# Mutations in a minibinder against an HTH LytTR-type domain-containing protein

The starting design is a 78-residue minibinder, modelled with its second and third helices lying against an HTH LytTR-type domain-containing protein from Eubacteriales. All structures and effects described here are computed, and none is measured experimentally.

Target sequence: MRIYLCDESAKERSAIKKCVDKYLRGNYQVSIKEFSSVENMLSELPVNKPSLMIVNLPEQKIKDPVIVKKLQGRKCNQKMIMTAASECYAMDAFSVYADGFLIKPFVQQQVDCALNRFQNMFYQMKKNISFMVDRTMKKFCLDEIIYMETCGHATMIHTLHGDFRTNCSLTRAKEKMPDGGDFVTCGKSYYINAGYIKDVTKTEIILRGGEQIYIPTRLQKELCLLWQMKVNNNIL

Starting design: MPLFKRTDDPSPAVVRQVLDAMRRVKANPGKPPTKLQLFDVAGEYGRLRRARQKMPALDAQFDELKALIREAIEKYLR

Predicted structure:
Amino acid sequence: MRIYLCDESAKERSAIKKCVDKYLRGNYQVSIKEFSSVENMLSELPVNKPSLMIVNLPEQKIKDPVIVKKLQGRKCNQKMIMTAASECYAMDAFSVYADGFLIKPFVQQQVDCALNRFQNMFYQMKKNISFMVDRTMKKFCLDEIIYMETCGHATMIHTLHGDFRTNCSLTRAKEKMPDGGDFVTCGKSYYINAGYIKDVTKTEIILRGGEQIYIPTRLQKELCLLWQMKVNNNIL
Amino acid sequence: MPLFKRTDDPSPAVVRQVLDAMRRVKANPGKPPTKLQLFDVAGEYGRLRRARQKMPALDAQFDELKALIREAIEKYLR
Repeated sequence: MRIYLCDESAKERSAIKKCVDKYLRGNYQVSIKEFSSVENMLSELPVNKPSLMIVNLPEQKIKDPVIVKKLQGRKCNQKMIMTAASECYAMDAFSVYADGFLIKPFVQQQVDCALNRFQNMFYQMKKNISFMVDRTMKKFCLDEIIYMETCGHATMIHTLHGDFRTNCSLTRAKEKMPDGGDFVTCGKSYYINAGYIKDVTKTEIILRGGEQIYIPTRLQKELCLLWQMKVNNNIL
Repeated sequence: MPLFKRTDDPSPAVVRQVLDAMRRVKANPGKPPTKLQLFDVAGEYGRLRRARQKMPALDAQFDELKALIREAIEKYLR
């Protein structure tokens, strides 16, 4: 699945892309493609596959009958969120039957609410990984995994649905993980889903479930700084 | 609170529920909808209209719903 970001402003495309990337956290088989031209975006839309567009229209395009008719006539699997600098463009969004509407500047919580409307599309695109557990291949969605830790020569997989042991090293388990996930290495013993981190202190990672994971001394400054940068750049 | 309960598939019952919600908005001018509620119902209309051909008996209800949403946008989002 692909998300199509269209805005003439590279700054605004970067801002919305940052919010979308944080919403997805690398848990989905979803790619993002950027456009500065609505015409170029529309020419690249797939015919028989679901797509989500996040589109800002300049005033001249929003009044162009050809563009309006193309947007009105889009297929039911071509979902569109319209973006604008002001709510005064809400009537224009409704006139093209936009599936959602976002006002600049983009706030993470409001982007999340808009994207939640399309959860069924994203659910079909979940990334997963399989590990051998008790002689059976068990499938795990990446967003269910809280963290993995070394357990002797094996790995303990901590999930929303319980803990599972697989007879491979943490190094091997990390190599099997799909690319682009939002996971953090913490020493040799931990591989943590950043989506479940509540806080990072100088010495520990604190998970939303209350677990506390010690940070090796050599990593303490780096991980604390990276976490502070994430917190300062996003509304929590 | 949402103006309407979201359901999985478009149906006559879903159209009537959303229409009733917008009728209540018009009937209660002292309790204006939030911007997010209006964005949500406008998006729901976009979804429902794509199934309109399968519900020809509701053409008048679709027209009324569209008009109520346009009226609310004009009143509260300008």

The binder's Ala42, Tyr45, Lys66, Ile69, Arg70 and Ile73 gather around Phe94 on a target helix. Nearby, binder Phe39 rests against Phe101 and Ile103 on a target strand, while binder Asp40 and Glu44 form salt bridges with target Arg117. Each mutant is compared with the baseline, the best design so far.

## G43V, R47Y and K54R

Together, G43V, R47Y and K54R in helix 2 are expected to hurt. Val43 meets target Asp99 and Gly100 but loses glycine's backbone hydrogen bond to target Arg117. Tyr47 removes a positive charge beside that arginine and lies against it, yet binder Asp40 loses its salt bridge. Position 54 makes no lasting contact either way. The lost polar bonds may outweigh the new packing.

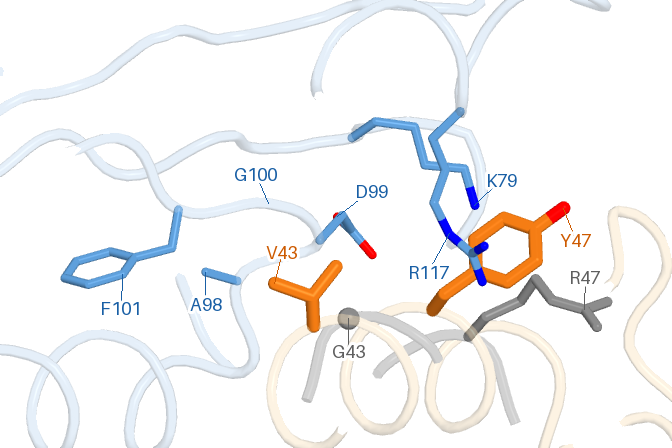
G43V and R47Y near target Asp99, Gly100 and Arg117, with old side chains gray, new ones orange and target residues blue. Each close-up shows one of several predicted models, with close polar atoms joined by dashes; the description keeps to bonds found in a majority of the models.

## G43V, R47Y and R78Q

Combining G43V and R47Y with R78Q is expected to hurt badly. The binder's terminal Arg78 only grazes target Glu87 in the baseline. The mutant cannot be placed reliably, so its contacts offer no explanation.

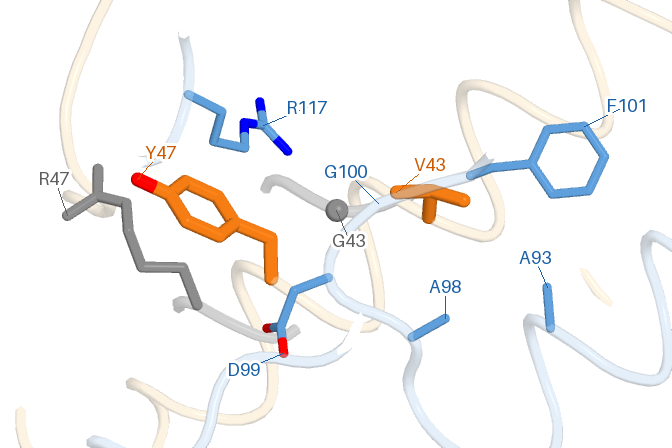
G43V and R47Y with target Asp99, Gly100, Phe101 and Arg117.

## D40P, E44D and L77Y

D40P, E44D and L77Y are expected to hurt severely, and leave the binding position uncertain. Proline removes one salt bridge partner of target Arg117 and may distort helix 2, while aspartate shortens the other. Tyrosine adds bulk where helix 3 meets target Ala90. Any of these could be responsible.

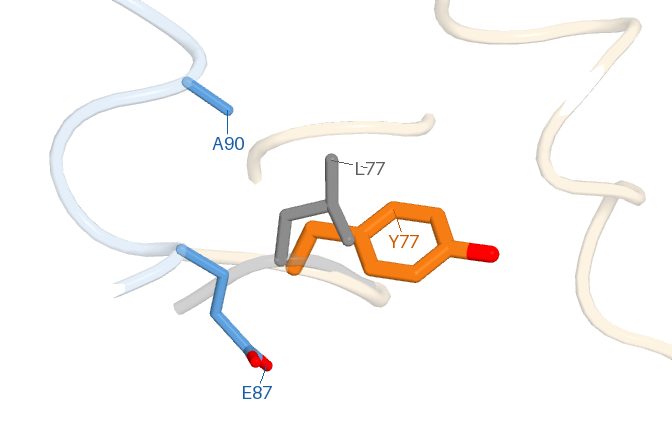
L77Y near target Glu87 and Ala90, with the mutant laid onto the baseline pose.

## G43V and R47Y

On their own, G43V and R47Y are expected to hurt greatly. Both alter residues beside target Arg117, and no dependable pose emerges. The pair is thus damaging without R78Q, and the contacts do not explain why adding K54R softens the loss.

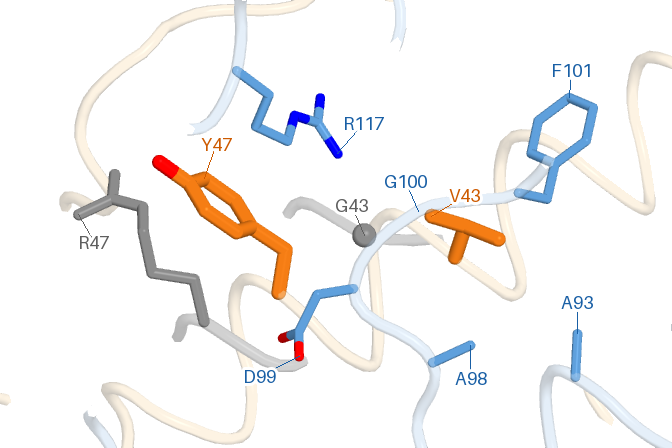
G43V and R47Y beside target Ala98, Asp99, Gly100 and Arg117.

## F39L

The single mutation F39L is expected to hurt. Leucine still reaches target Phe101 and Ile103, but binder Lys35 loses its salt bridge to target Glu87, and binder Arg6 no longer rests against target Arg117. In this setting, the smaller side chain may fill the hydrophobic patch less well.

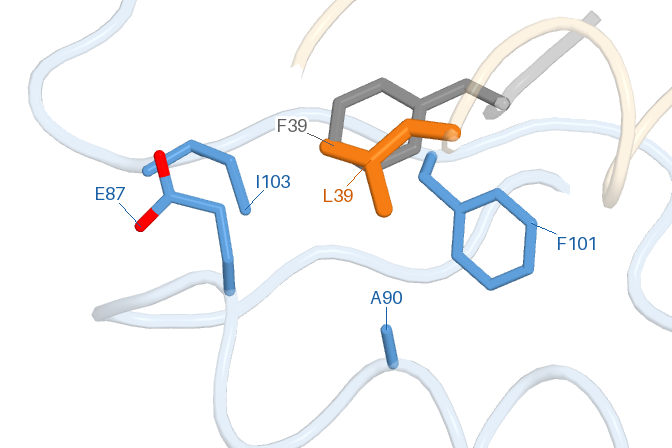
F39L with target Glu87, Ala90, Phe101 and Ile103.

## F39L, G43V and R47Y

Made together, F39L, G43V and R47Y are expected to help, and this mutant replaces the starting design as the baseline. Leu39 lies against target Glu87, Ala90 and Phe101, Val43 against target Gly100, and Tyr47 against target Arg117. Binder Thr7 gains a backbone hydrogen bond to Arg117, although binder Lys35 and Asp40 lose their salt bridges.

F39L and the other two mutations are unfavorable when separated. Positions 39 and 43 sit one helical turn apart, so shrinking one may let the helix accommodate a larger residue at the other.

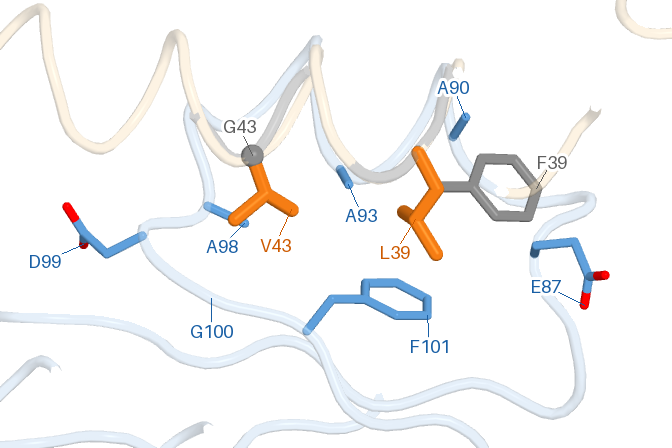
F39L and G43V near target Glu87, Ala90, Gly100 and Phe101, with the old binder laid onto the new pose.

## K66I

In helix 3, K66I is expected to hurt. Lysine lies along target Phe94 and Tyr97 and hydrogen bonds to the tyrosine, whereas isoleucine only brushes Phe94. The site appears to suit a long carbon chain with a polar tip.

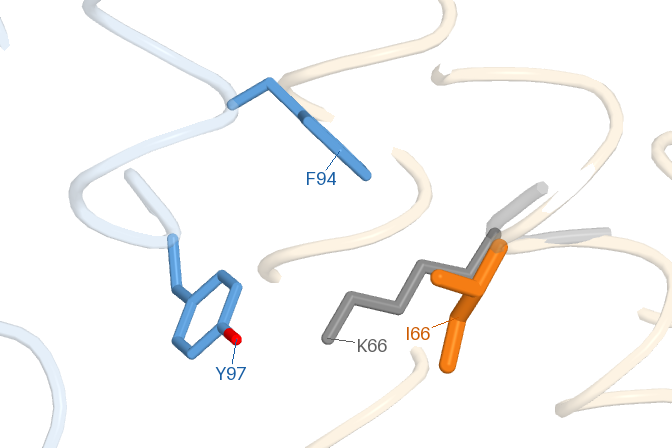
K66I beside target Phe94 and Tyr97.

## I73Y

I73Y is expected to hurt considerably. Tyrosine keeps isoleucine's contacts with target Ala90, Met91 and Phe94, but binder Glu74 parts from Met91, and binder Leu77 from target Cys88. The larger ring may push this end of helix 3 away.

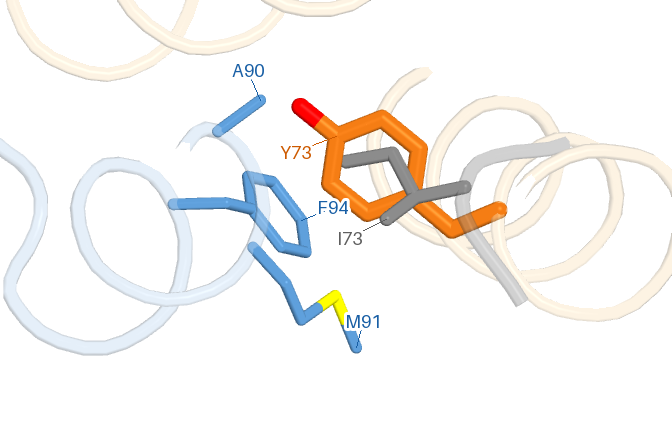
I73Y against target Ala90, Met91 and Phe94.

## E44M

The mutation E44M is expected to hurt. Methionine cannot keep glutamate's salt bridge to target Arg117 and finds no stable partner. Binder Thr7 and Tyr47 also lose contacts with Arg117, suggesting that Glu44 holds the arginine in place for them.

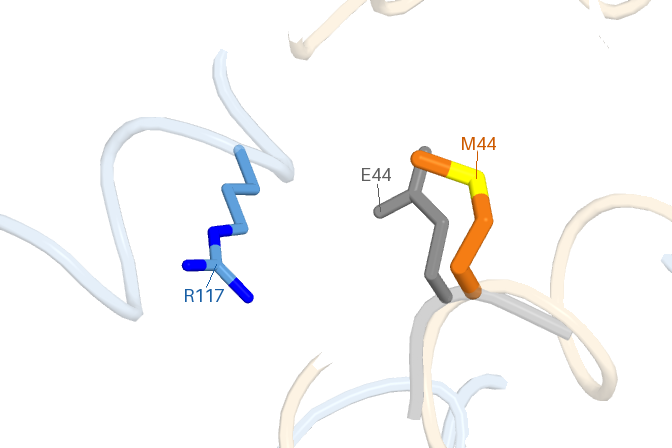
E44M beside target Arg117.

## L39S

L39S is expected to hurt sharply, and the mutant has no reliable placement. Small, polar serine probably cannot replace leucine's hydrophobic contact with target Ala90 and Phe101.

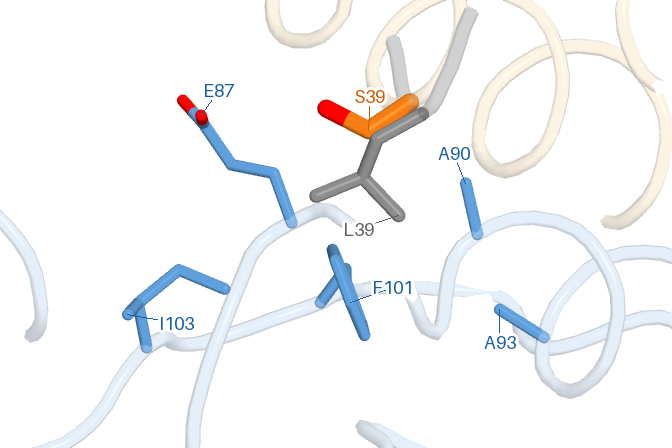
L39S with target Glu87, Ala90, Phe101 and Ile103.

## L39R, R49N and I73H

As a group, L39R, R49N and I73H are expected to hurt badly, with no trustworthy pose. Arginine brings charge to the patch around target Phe101, asparagine shortens a side chain that lies against target Tyr97, and histidine adds polarity beside target Met91 and Phe94. Their separate effects are unknown.

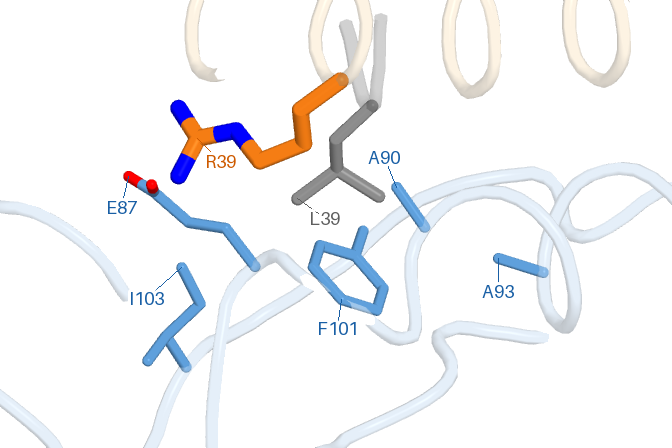
L39R near target Glu87, Ala90, Phe101 and Ile103.

## G46V

G46V is expected to hurt greatly. In helix 2, Gly46 skims the target loop of Tyr97, Ala98 and Asp99. The mutant's position is unresolved, but the gap plausibly leaves no room for a branched side chain.

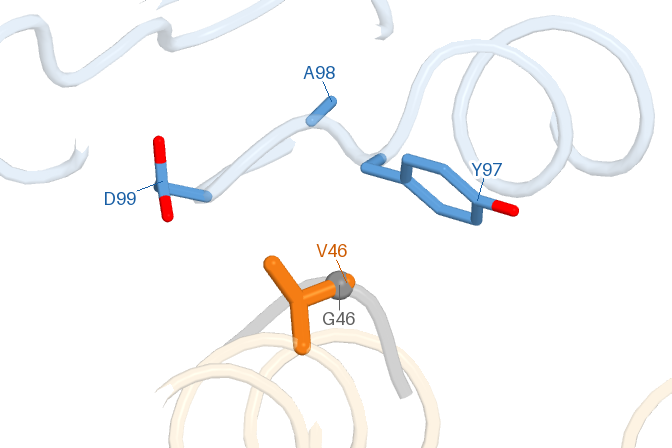
G46V beside target Tyr97, Ala98 and Asp99.

## Y47A, K66L and R70L

The combination of Y47A, K66L and R70L is expected to hurt severely. Alanine removes the ring beside target Arg117, while the leucines shorten two side chains flanking target Phe94 and cannot keep the hydrogen bond to target Tyr97. The complex is too uncertain to interpret, and no single mutation can be blamed.

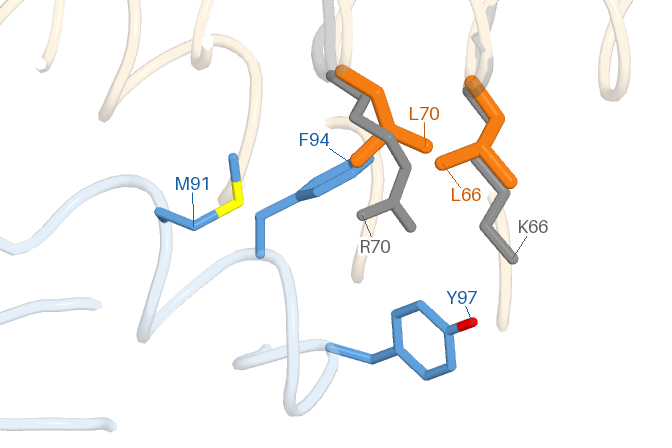
K66L and R70L near target Met91, Phe94 and Tyr97, with the mutant laid onto the baseline pose.

## A51V and R78Q

A51V and R78Q together are expected to help, and both enter the baseline. Neither position 51 in helix 2 nor position 78 at the chain's end holds a steady target contact before or after, so the contacts do not explain the gain.

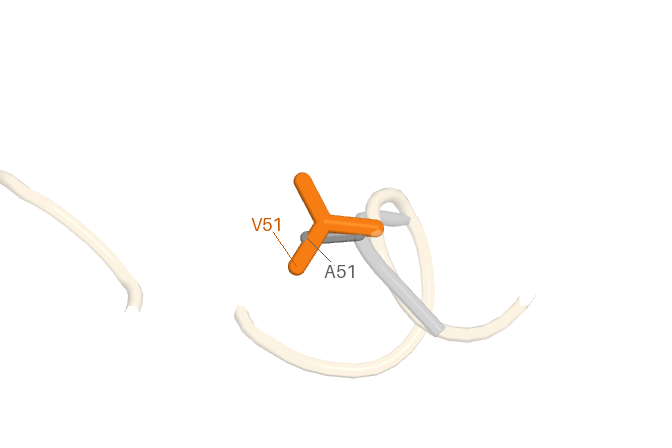
A51V, with no target residue close enough to draw.

## Y45L

In helix 2, Y45L is expected to hurt substantially, leaving no dependable pose. Tyr45 spans target Phe94 and Tyr97, and leucine probably lacks the reach and flat surface to engage both rings.

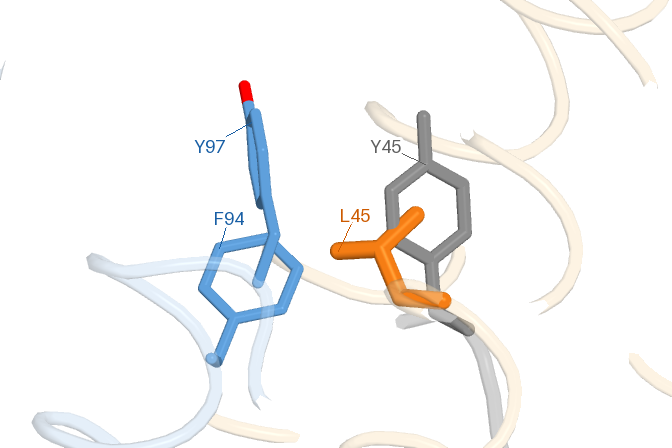
Y45L beside target Phe94 and Tyr97.

## D8T and K35R

Pairing D8T with K35R is expected to hurt badly. The binder's loop position 8 loses a slight contact with target Arg117, while Arg35 in helix 2 meets target Glu87 and Cys88 as lysine does. Losing a negative charge near Arg117 may matter, but these small changes do not account for so large an effect.

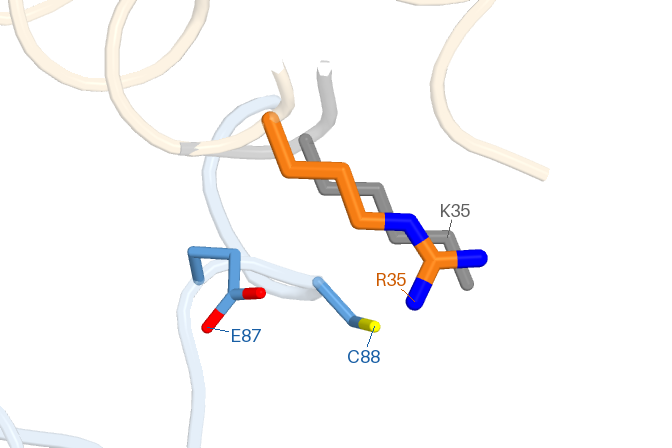
K35R beside target Glu87 and Cys88.

## R50G

R50G is expected to help and is carried forward. In helix 2, Arg50 forms a salt bridge with target Asp99 and a hydrogen bond to the backbone of target Cys76, but it also sits near the target's positive Lys79. Glycine only grazes Cys76 and Lys79, while binder Arg6 and Arg49 gain hydrogen bonds to the backbones of target Cys113 and Gln72, respectively. These bonds, along with relief of repulsion or crowding, may outweigh what is lost.

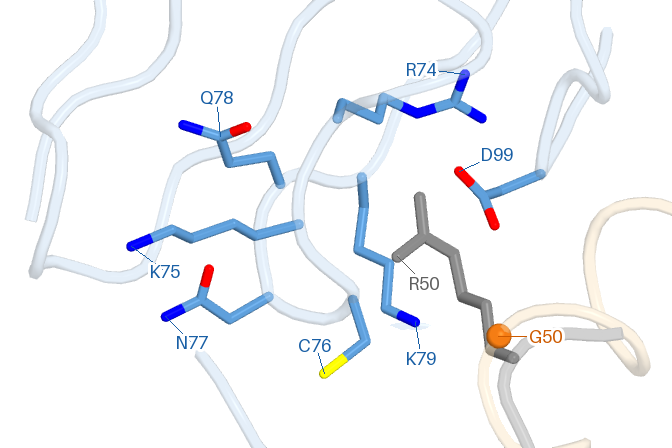
R50G near target Arg74, Cys76, Lys79 and Asp99.

## The design with F39L, G43V, R47Y, R50G, A51V and R78Q

The best design overall carries these six mutations, which together are expected to help greatly relative to the start. Its interface is predicted with confidence.

Final design: MPLFKRTDDPSPAVVRQVLDAMRRVKANPGKPPTKLQLLDVAVEYGYLRGVRQKMPALDAQFDELKALIREAIEKYLQ

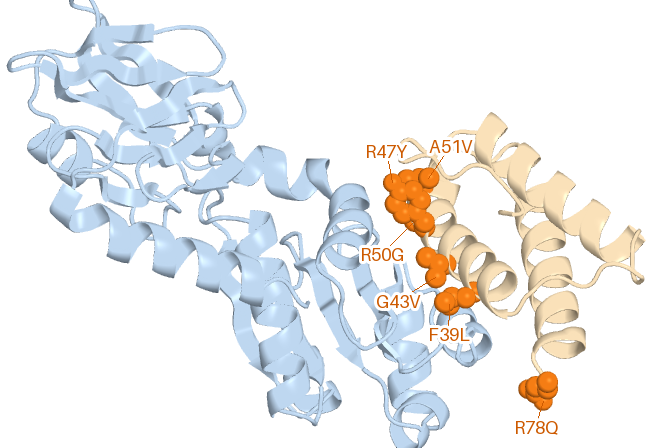
The final complex, with the target pale blue, the binder pale orange and side chains that differ from the start as orange spheres.

## What this target wants from a binder

The predictions favor close packing around target Phe94 and Tyr97, with an aromatic ring at binder position 45, a long, polar-tipped lysine at 66 and a compact hydrophobic residue at 73. Beside target Gly100 and Phe101, they favor binder Leu39 and Val43, introduced together with Tyr47. Target Arg117 is best served by an acidic residue at binder position 44, with support from Tyr47 and the binder loop at positions 6 to 8.

At binder position 50, glycine is preferred to arginine despite the lost salt bridge. The predictions disfavor a small polar residue at 39, added bulk at 46 or 73, and hydrophobic replacements that remove the polar bonds at 44 or 66.